Reading a nanobody interface on guanylate kinase, round by round

The surface covered here is mostly polar and charged. A glycine-rich loop, the one that holds ATP phosphates in this enzyme family, runs into a helix carrying both acidic and basic side chains. A second loop flanks it on one side, and another helix offers an exposed tyrosine. The target is guanylate kinase from Cyclophyllidea, and the binder is a nanobody (VHH). The structures and outcomes below are all computed by a prediction model, not measured, and real binding may differ.

Target, guanylate kinase: MSSDTSVISKEEPQCQREVEKASHSKAVPLVICGPSGSGKSSIIERLLHRNPNVFKVCISHTTRQKRPNEIDGKDYIFVTKEEFQAAIKRNEFVEFAVFSGNYYGTSKEQMEKVIQEEKVCIFELDTQGVEQIRKTGINPICVFIRPRNYAILEKRLRTYSVESEEHILQRLAIAHHEMQYALDEEVFDKVVTNENLESAVREIEFFLQQDERLHHLFTESRTPSKPATKKHYQQ
Starting nanobody: QVQLVESGGGLVQSGDSLRLSCTASGRIFSESTMGWYRQAPGKRRELVADIAIFGRTNYADSVKGRFTISRDNTKDTVYLQMNSLKPEDTAVYYCNAKIKDFDVDYWGKGTQVTVSS

This is the structural model for those sequences.
């Protein structure tokens, strides 16, 4: 009387794909936030310039009418209010907001396109956008840019703005509120004071290089392993 | 006061080259993405090329390979080198300075480029 019950091994070696995936895990977005006039745009442009194979800016959708200096699909994706509202219902946005009667938002599709290029999608968001994206399962890296002091911020606003004194003061009050939010809420992974552009950018780069999800993008030259061959033998 | 002053427009023959210049005043250049836009009669104004503060460029498909945008930060001047000009390049060309951090645009008055066949 023999009972030999062999248990069929069901261990499929799945771990190697998981290990390889971990060393090339999906890049997470970088969110840059800060008051108007803090130098966010210069910091973003310098990051792009210094790291041309690492970052890409995500293009937002808007219901605002295109200005003469804008290109559909490059500056914004211009849509109707009806189209935007339908996309909200379909949960197609990572974040959206309303400003002066117009919708602005970044779609999941635009973010996925950048991730498919193996690049870090940069979001330039206000504090409302930061709140929304942090409530998703995306877990972005959020960096707040603050000016050295309010006097410098005010000087830049007055130098470049064509707005009334009343509007300038309103923008300064908003900036003060945003800076308090950044300090009080522990929402941001890093707060950078922009005293010197190069130092601020290097501080951000160093911070990002320590993130286990991103460090591989900085430690090796990102040469396309096999760029798509454009030699067409038939045509 | 902020001013953008274009120069270098004119009448040329098809296949010719032309170089536009735009000089910015009012200490805005170093913080601006500088651009060239054009508007032909009966058409909407369209981007031709722009260049960010650290040199990242963008071109309309219709001019790619023929036009080159560049900037000289020491002279607060942006240039558009236009080669292999075609009659369809005939337009008023406008200089633009965009300071995104403040959501502000500045525009020049434009310079006429006419390309005859």
């Amino acid at each position: 009387m023999s009972s030999d019950t062999s248990v069929i091994s069901k261990e499929e070696p799945q771990c190697q794909r998981e290990v390889e995936k971990a060393s090339h895990s999906k890049a997470v977005p970088l969110v840059i936030c800060g008051p108007s006039g803090s130098g966010k745009s210069s910091i973003i442009e310098r990051l792009l310039h210094r790291n041309p194979n690492v970052f890409k800016v995500c293009i937002s959708h808007t219901t605002r009418q295109k200005r003469p200096n804008e290109i559909d699909g490059k500056d914004y994706i211009f849509v109707t209010k009806e189209e935007f509202q339908a996309a909200i219902k379909r949960n197609e946005f990572v974040e959206f907001a309303v400003f002066s009667g117009n919708y602005y938002g970044t779609s999941k599709e635009q973010m996925e396109k950048v991730i498919q290029e193996e690049k870090v999608c940069i979001f330039e968001l206000d504090t409302q956008g930061v709140e929304q994206i942090r409530k998703t399962g995306i877990n972005p890296i959020c960096v707040f840019i603050r000016p050295r002091n309010y006097a410098i911020l005010e000087k830049r606003l007055r130098t470049y703005s064509v707005e009334s004194e009343e509007h300038i003061l309103q923008r300064l009050a908003i900036a003060h509120h945003e800076m308090q939010y950044a300090l009080d809420e522990e929402v941001f992974d890093k707060v950078v004071t922009n005293e010197n552009l190069e130092s601020a950018v290097r501080e951000i780069e160093f911070f990002l290089q320590q993130d286990e999800r991103l460090h591989h993008l900085f430690t090796e030259s990102r040469t396309p392993s096999k760029p798509a061959t454009k030699k067409h033998y038939q045509q | 006061q902020v001013q953008l002053v274009e120069s270098g427009g004119g009448l040329v023959q098809s296949g010719d080259s032309l170089r536009l210049s735009c000089t910015a005043s009012g200490r805005i250049f170093s913080e601006s993405t500088m651009g060239w836009y054009r508007q032909a009669p009966g058409k909407r104004r369209e981007l031709v090329a722009d260049i960010a503060i650290f040199g990242r460029t963008n071109y309309a498909d219709s001019v790619k390979g023929r036009f080159t945008i560049s900037r000289d930060n020491t002279k607060d001047t942006v240039y558009l080198q236009m080669n292999s000009l075609k009659p369809e390049d005939t337009a008023v060309y406008y200089c633009n300075a965009k300071i995104k951090d403040f959501d502000v645009d500045y525009w020049g008055k434009g310079t006429q480029v006419t390309v005859s066949s």

Numbering is sequential along each chain. On the target, the glycine-rich loop includes S36, G37 and G39, and the helix after it presents K40, S41, S42, E45, R46 and H49. The flanking loop spans R67 to D75, and the other helix shows R156, L157 and Y160. In the starting model, the binder's CDR3 residue D101 sits against the glycine-rich loop and pairs with K40, while F102 lies against G37, R156, L157 and Y160. From CDR2, F54 covers E45, R46, H49 and L197, and R56 forms a salt bridge with E45. In CDR1, E31 pairs with R156.

1. Round 1 edits the starting design with A52→R + K98→F. A52, in CDR2, only grazes the target's E45; K98, in CDR3, has slight contact with N69 and D75. The pair is predicted to improve binding and becomes the incumbent. R52 now lies against E45, while F98 finds no lasting partner. Nearby, L47 gains contact with N69 and D105 loses its hydrogen bond to that residue. A long, positive side chain beside an acidic one is a plausible benefit, but the two edits are not separated.

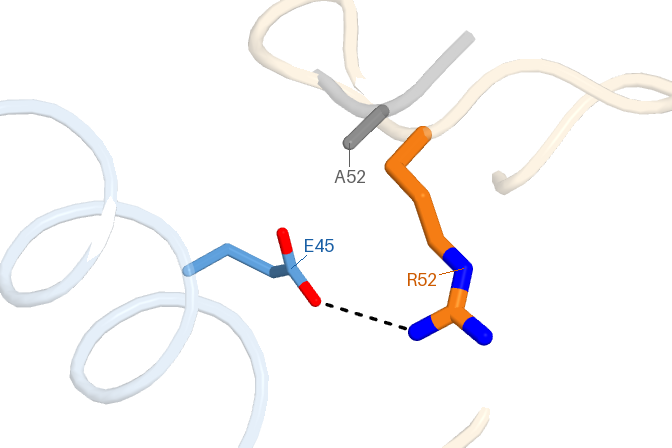
Close-up of A52→R with the target's E45; the old side chain is gray, the new one orange and the target blue. Only one of the repeated predictions is pictured each time, with dashes for its possible hydrogen bonds; some don't hold up in repeat predictions, and the text doesn't count them.

2. Round 2 applies F54→K + R56→S + F102→T to the incumbent. F54 covers E45, R46, H49 and L197, and R56 holds its salt bridge with E45. F102 rests on G37, R156, L157 and Y160, and its backbone hydrogen-bonds to R171. The triple scores far below the incumbent, which stays. The model gives no reliable placement for the new residues, so their contacts cannot be read. Losing two aromatic rings and a charge partner for E45 probably contributes.

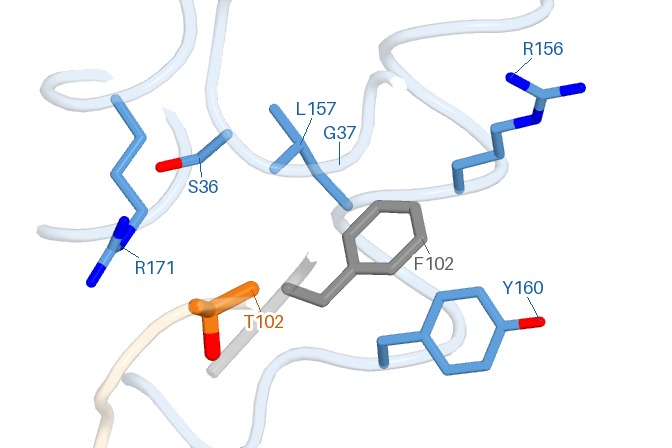
Close-up of F102→T with the target's S36, G37, R156, L157, Y160 and R171.

3. Round 3 tries R52→T + F54→Y + F102→Y. In the incumbent, R52 lies along E45, and the two phenylalanines make the contacts described in round 2. This set is predicted to be strongly deleterious, so the incumbent is kept. Again the new side chains have no dependable position. Tyrosine preserves an aromatic ring at both 54 and 102, whereas threonine gives up arginine's length and charge; position 52 is therefore the likelier weak point, though nothing here isolates it.

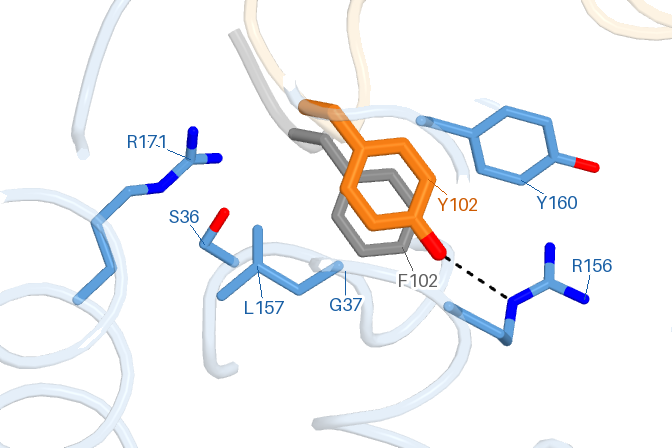
Close-up of F102→Y with the target's S36, G37, R156, L157, Y160 and R171.

4. Round 4 applies I28→M + F54→Y + R56→K. I28, in CDR1, touches Y160; F54 and R56 are still in their places around E45. The combination is predicted to bind worse and is dropped. M28 still reaches Y160 and Y54 keeps all of F54's contacts, but K56 has no stable partner. The whole pose shifts: R52 now pairs with D75 and F98 meets R67, while E31 loses its hydrogen bond to Y160 and I53 its contact with S42. The lost polar contacts fit the direction of the result, without showing which edit is responsible.

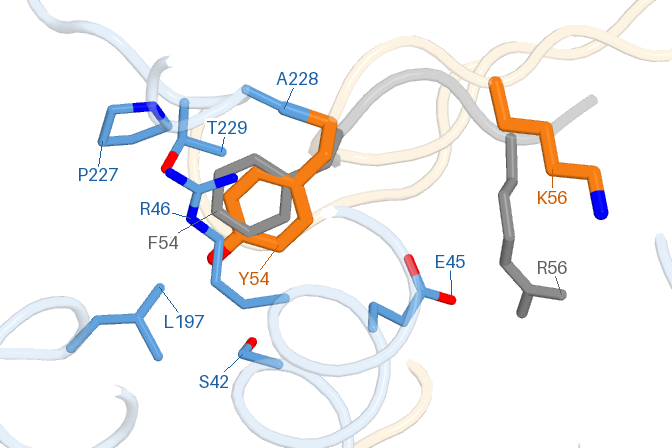
Close-up of F54→Y and R56→K with the target's S42, E45, R46, L197, P227, A228 and T229.

5. Round 5 is a single edit, T33→W, in CDR1. T33 has no lasting contact with the target. The outcome is predicted to be neutral, and the incumbent remains in place. W33 does engage E45, by packing and a hydrogen bond. As the pose shifts, R52 pairs with D75 and the backbone of I53 hydrogen-bonds to E45, but R56 loses its salt bridge with E45. The likely reading is a trade, with new contacts offset by a lost charge pair.

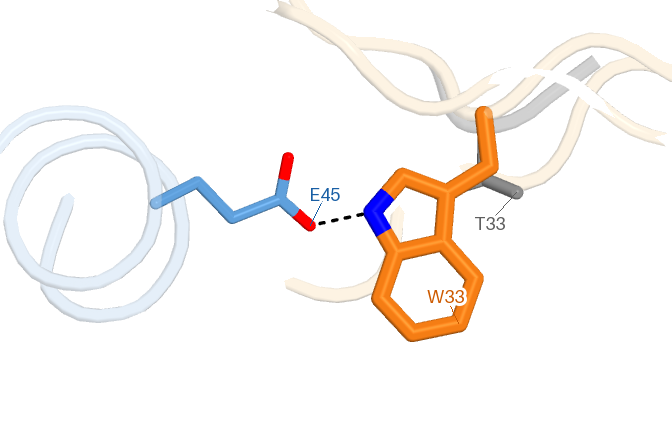
Close-up of T33→W with the target's E45.

6. Round 6 combines R52→M + I53→F + I99→T. R52 lies on E45, I53 on S42 and E45, and I99, in CDR3, on Y160. The set scores below the incumbent and is not carried forward. No new contacts can be described, because the model is unsure where these residues go. Methionine has no charge to offer E45, which may be part of the cost, but three simultaneous edits leave the share of each unknown.

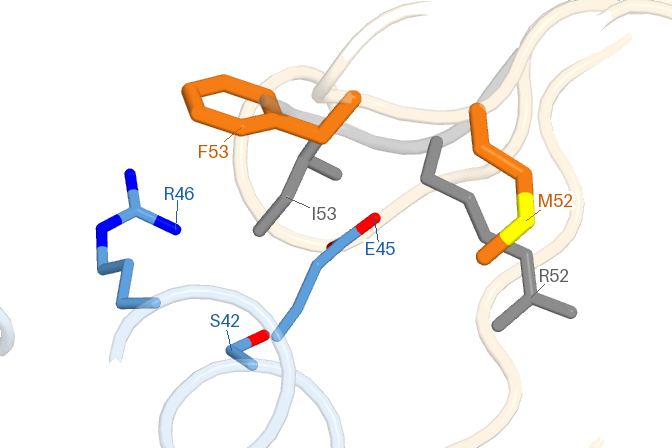
Close-up of R52→M and I53→F with the target's S42, E45 and R46.

7. Round 7 makes the edits G55→N + K100→H + F102→N. G55 has no steady contact. K100 touches S41 and forms a salt bridge with E124, while F102 keeps its place among G37, R156, L157 and Y160. Binding is predicted to be severely impaired, and the incumbent stands. The modelled interface is too uncertain to list replacements. Asparagine is small and polar, so it cannot supply the aromatic surface of F102; that is a reasonable suspect, not an isolated cause.

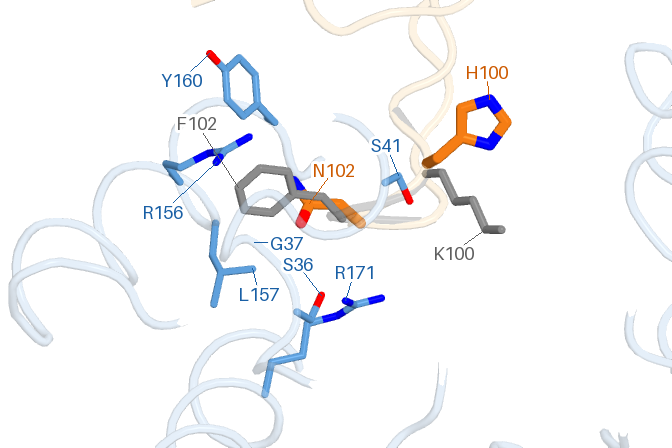
Close-up of K100→H and F102→N with the target's S36, G37, S41, R156, L157, Y160 and R171.

8. Round 8 pairs D101→L + Y106→W, both in CDR3. The side chain of D101 hydrogen-bonds to the backbone of G37, S38, G39 and K40 and forms a salt bridge with K40; its own backbone bonds to S36 and G37. Y106 hydrogen-bonds to the backbone of Y160. The double edit is predicted to bind far worse, leaving the incumbent unchanged. The pose is no longer trustworthy. Leucine's side chain can neither hydrogen-bond nor pair with a lysine, which probably accounts for some of the drop.

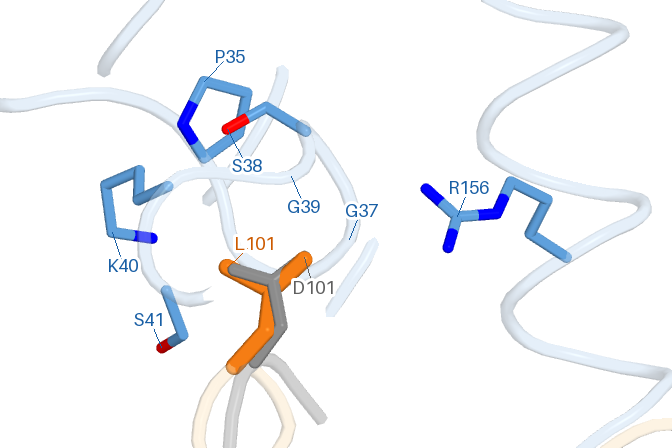
Close-up of D101→L, laid onto the earlier design's pose, with the target's P35, G37, S38, G39, K40, S41 and R156.

9. Round 9 brings together T33→W + F54→Y + F102→Y. T33 is idle in the incumbent, F54 covers the E45 to H49 stretch and L197, and F102 sits on G37, R156, L157 and Y160. The trio is predicted to improve binding and becomes the new incumbent. In a shifted pose, W33 hydrogen-bonds to E45 and rests on N69. Y54 keeps E45, R46 and H49 but leaves L197. Y102 stays on G37, R156 and Y160, adding a hydrogen bond to R156. L47 meets P68, D50 meets N69, and R52 swaps E45 for a hydrogen bond to the backbone of N69. Tyrosine offers both a ring and a hydroxyl, which suits a polar surface, but the gain belongs to the set.

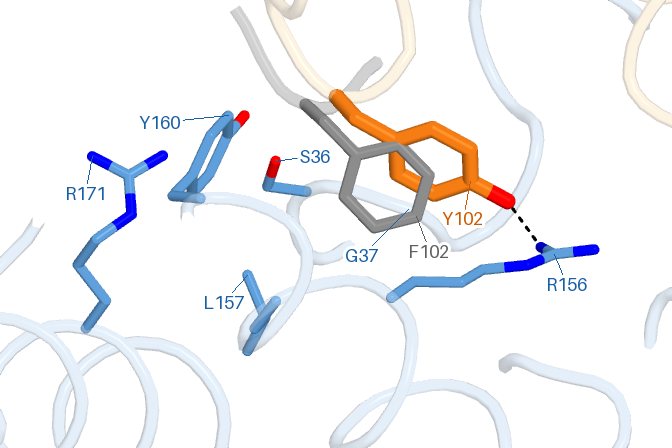
Close-up of F102→Y with the target's S36, G37, R156, L157, Y160 and R171.

10. Round 10 is one edit, R56→P, in CDR2. In the current pose, R56 no longer pairs with E45 and instead sits near the target's K74, positive beside positive. The edit is predicted to be beneficial and is carried forward as the incumbent. P56 makes no lasting contact of its own. Since nothing else changes, the gain can be assigned to this position, and relief from the like-charge clash is the simplest explanation.

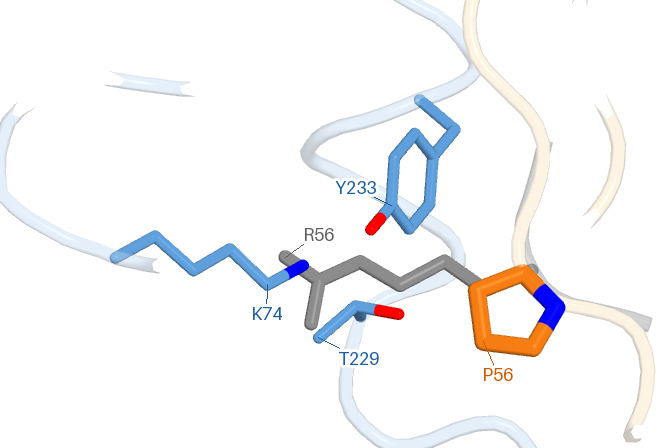
Close-up of R56→P with the target's K74, T229 and Y233.

11. Round 11 applies Y54→P + N58→D + Y106→L. Y54 covers E45, R46 and H49; N58, in CDR2, touches I71; Y106 packs against Y160 and hydrogen-bonds to its backbone. The result scores far below the incumbent, which is retained. P54 keeps E45 and H49 but not R46, D58 touches nothing steadily, and L106 has only slight contact with Y160. D101 and Y102 each lose a hydrogen bond too, to the backbone of S42 and to R156. Proline and leucine lack tyrosine's ring and hydroxyl, a likely part of the loss.

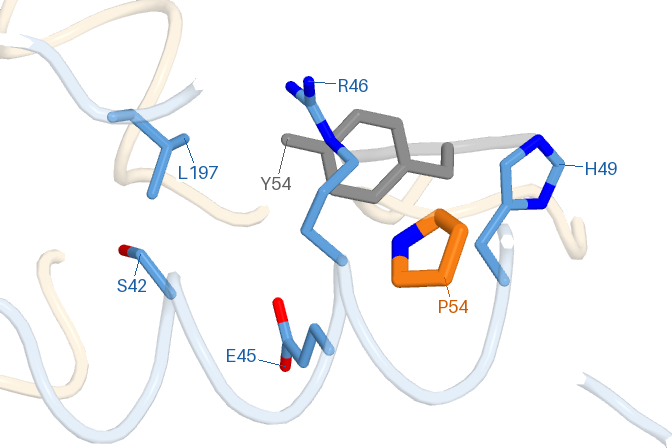
Close-up of Y54→P with the target's S42, E45, R46, H49 and L197.

12. Round 12 edits E31→D + I99→H + D103→N. E31 forms a salt bridge with R156, I99 lies on Y160, and D103 has no steady partner. Together they are predicted to bind better, and the result is the new incumbent. The direct contacts do not explain why: D31 only brushes S42 and L197, H99 only brushes S42, and N103 stays free. Elsewhere, the backbone of G26 gains a hydrogen bond to Y160 and Y54 gains one to R46, while Y102 loses those to R156 and the backbone of G37. The cause remains open.

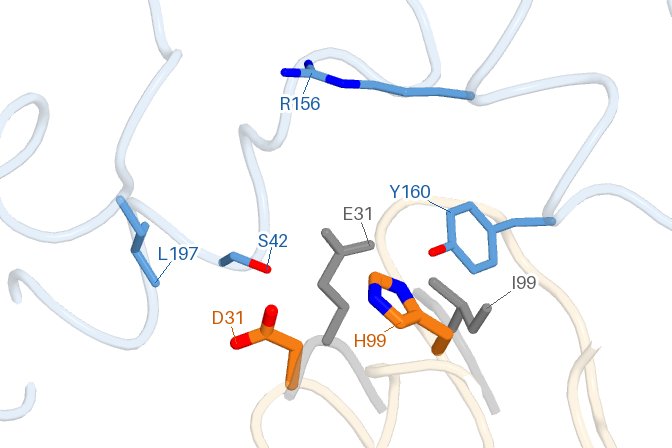
Close-up of E31→D and I99→H with the target's S42, R156, Y160 and L197.

13. Round 13 tests R52→T + Y54→F. R52 now hydrogen-bonds to the backbone of N69 and forms a salt bridge with D75; Y54 covers E45, R46 and H49 and bonds to R46. The pair is predicted to impair binding greatly, so the incumbent holds. The new arrangement cannot be read with confidence. Threonine cannot replace arginine's charge opposite D75, and phenylalanine lacks the hydroxyl, so either edit could contribute.

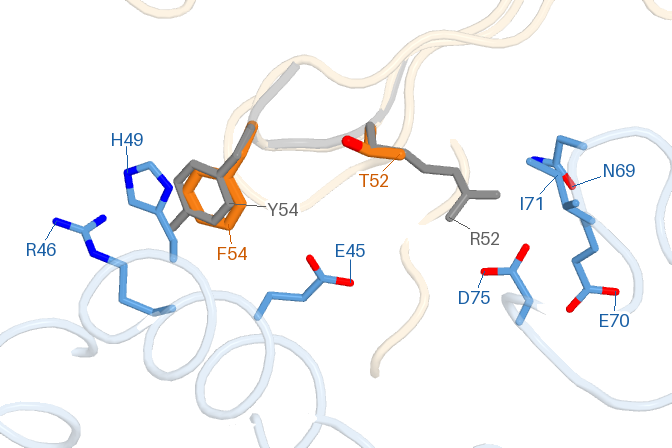
Close-up of R52→T and Y54→F, laid onto the earlier design's pose, with the target's E45, R46, H49, N69, E70, I71 and D75.

14. Round 14 swaps Y54→W + F98→L. Y54 has the role just described, and F98 rests on R67. This version scores far below the incumbent and goes no further. Both new residues keep the packing of the old ones, but the hydrogen bond to R46 disappears. K100 loses S41, and D101 loses its contact with S41 and its bond to the backbone of K40, although D31 gains a hydrogen bond to S42. Tryptophan's greater bulk may disturb the fit, yet the contacts only partly explain so large a drop.

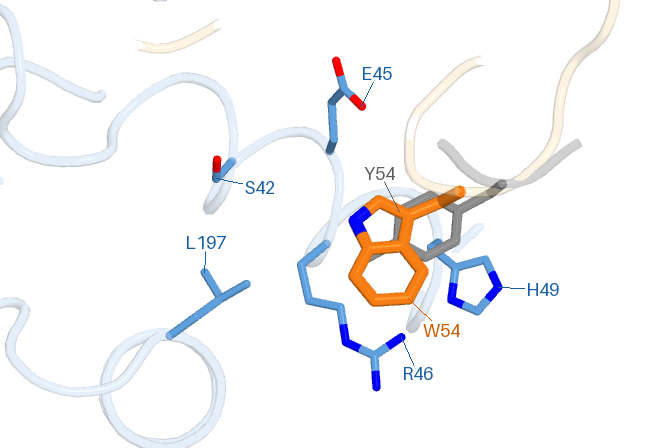
Close-up of Y54→W with the target's S42, E45, R46, H49 and L197.

15. Round 15 applies W33→V + D101→I + Y106→F. W33 lies on N69. D101 touches G39 and S41 and hydrogen-bonds to S42 and to the backbone of K40, S41 and S42. Y106 bonds to the backbone of Y160. The set is predicted to be highly deleterious, and the incumbent survives. No firm contacts emerge for the replacements. Isoleucine cannot hydrogen-bond through its side chain, and phenylalanine lacks tyrosine's hydroxyl, so lost polar contacts are a likely factor.

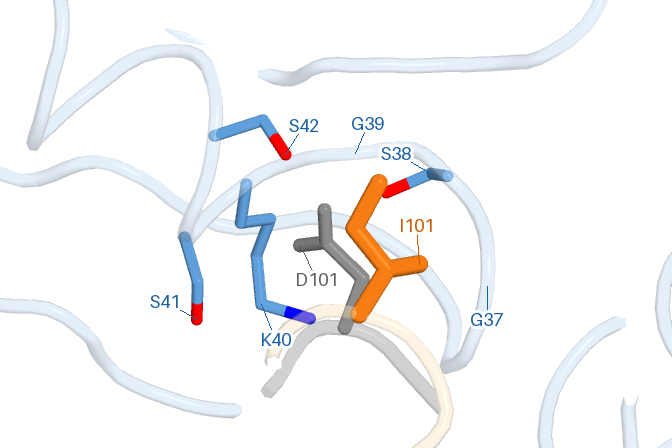
Close-up of D101→I, laid onto the earlier design's pose, with the target's G37, S38, G39, K40, S41 and S42.

16. Round 16 makes the edits D50→H + D101→S + Y106→I. D50, in CDR2, touches N69, and D101 and Y106 hold the contacts given in round 15. Predicted binding is much worse, and the incumbent is unchanged. H50 keeps N69 and adds a hydrogen bond to its backbone, but S101 and I106 only skim their former partners. G26 loses its bond to Y160 and L47 its contact with N69. Serine is polar but shorter than aspartate and uncharged, which probably matters here.

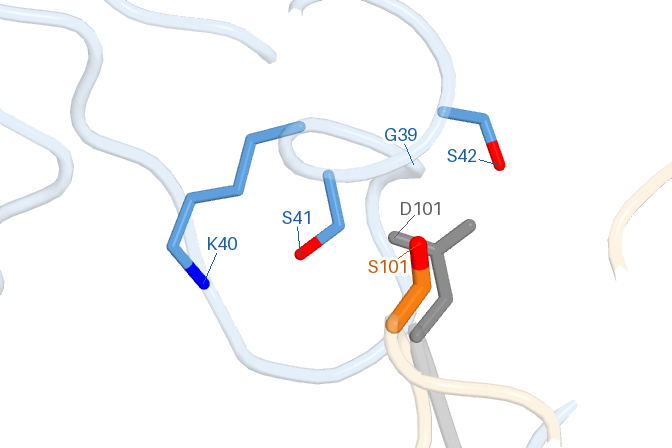
Close-up of D101→S with the target's G39, K40, S41 and S42.

The overall best is therefore the design from round 12, predicted to bind far better than the start.

Final nanobody: QVQLVESGGGLVQSGDSLRLSCTASGRIFSDSWMGWYRQAPGKRRELVADIRIYGPTNYADSVKGRFTISRDNTKDTVYLQMNSLKPEDTAVYYCNAFHKDYNVDYWGKGTQVTVSS

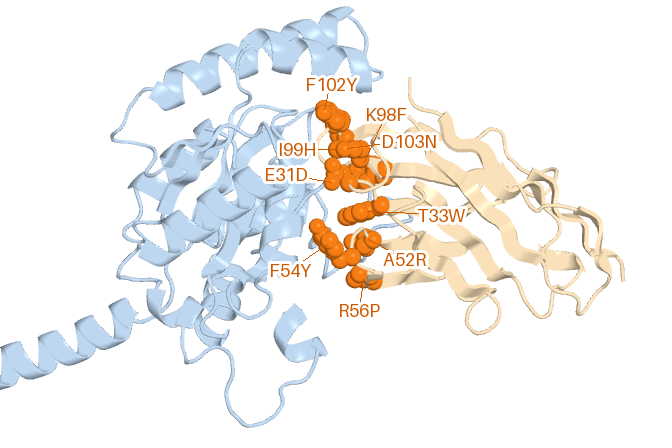
The whole final complex, target pale blue and binder pale orange, with the side chains that differ from the start as orange spheres.

What does this target want from a binder? At the glycine-rich loop and the start of its helix, the predictions favor aspartate at 101: leucine, isoleucine and serine all accompany large losses. Y106 was edited each time as well, so the blame is shared. Tyrosine looks best kept at 106, where tryptophan, leucine, phenylalanine and isoleucine all appear in failing sets.

Positions 54 and 102 call for an aromatic ring, with tyrosine in both places in the best design. Lysine, proline and tryptophan at 54, and threonine and asparagine at 102, all come with losses, though always alongside other edits. At 52, a long positive side chain suits the acidic E45 and D75; threonine and methionine appear only in losing sets. Tryptophan at 33 is neutral alone and part of a winning trio, so its value seems to depend on its neighbors.

The clearest single lesson is at 56, where removing a positive charge that faces K74 is predicted to help. Arginine does pair with E45 in the earlier pose, so it pays to recheck each charge after the pose moves. The gain from 31, 99 and 103 remains unexplained and is best treated as a package. In short, the predictions favor keeping the aspartate at the glycine-rich loop and the aromatic rings beside it, matching charges to their current neighbors, and avoiding greasy or shortened replacements where a polar side chain is already hydrogen-bonded.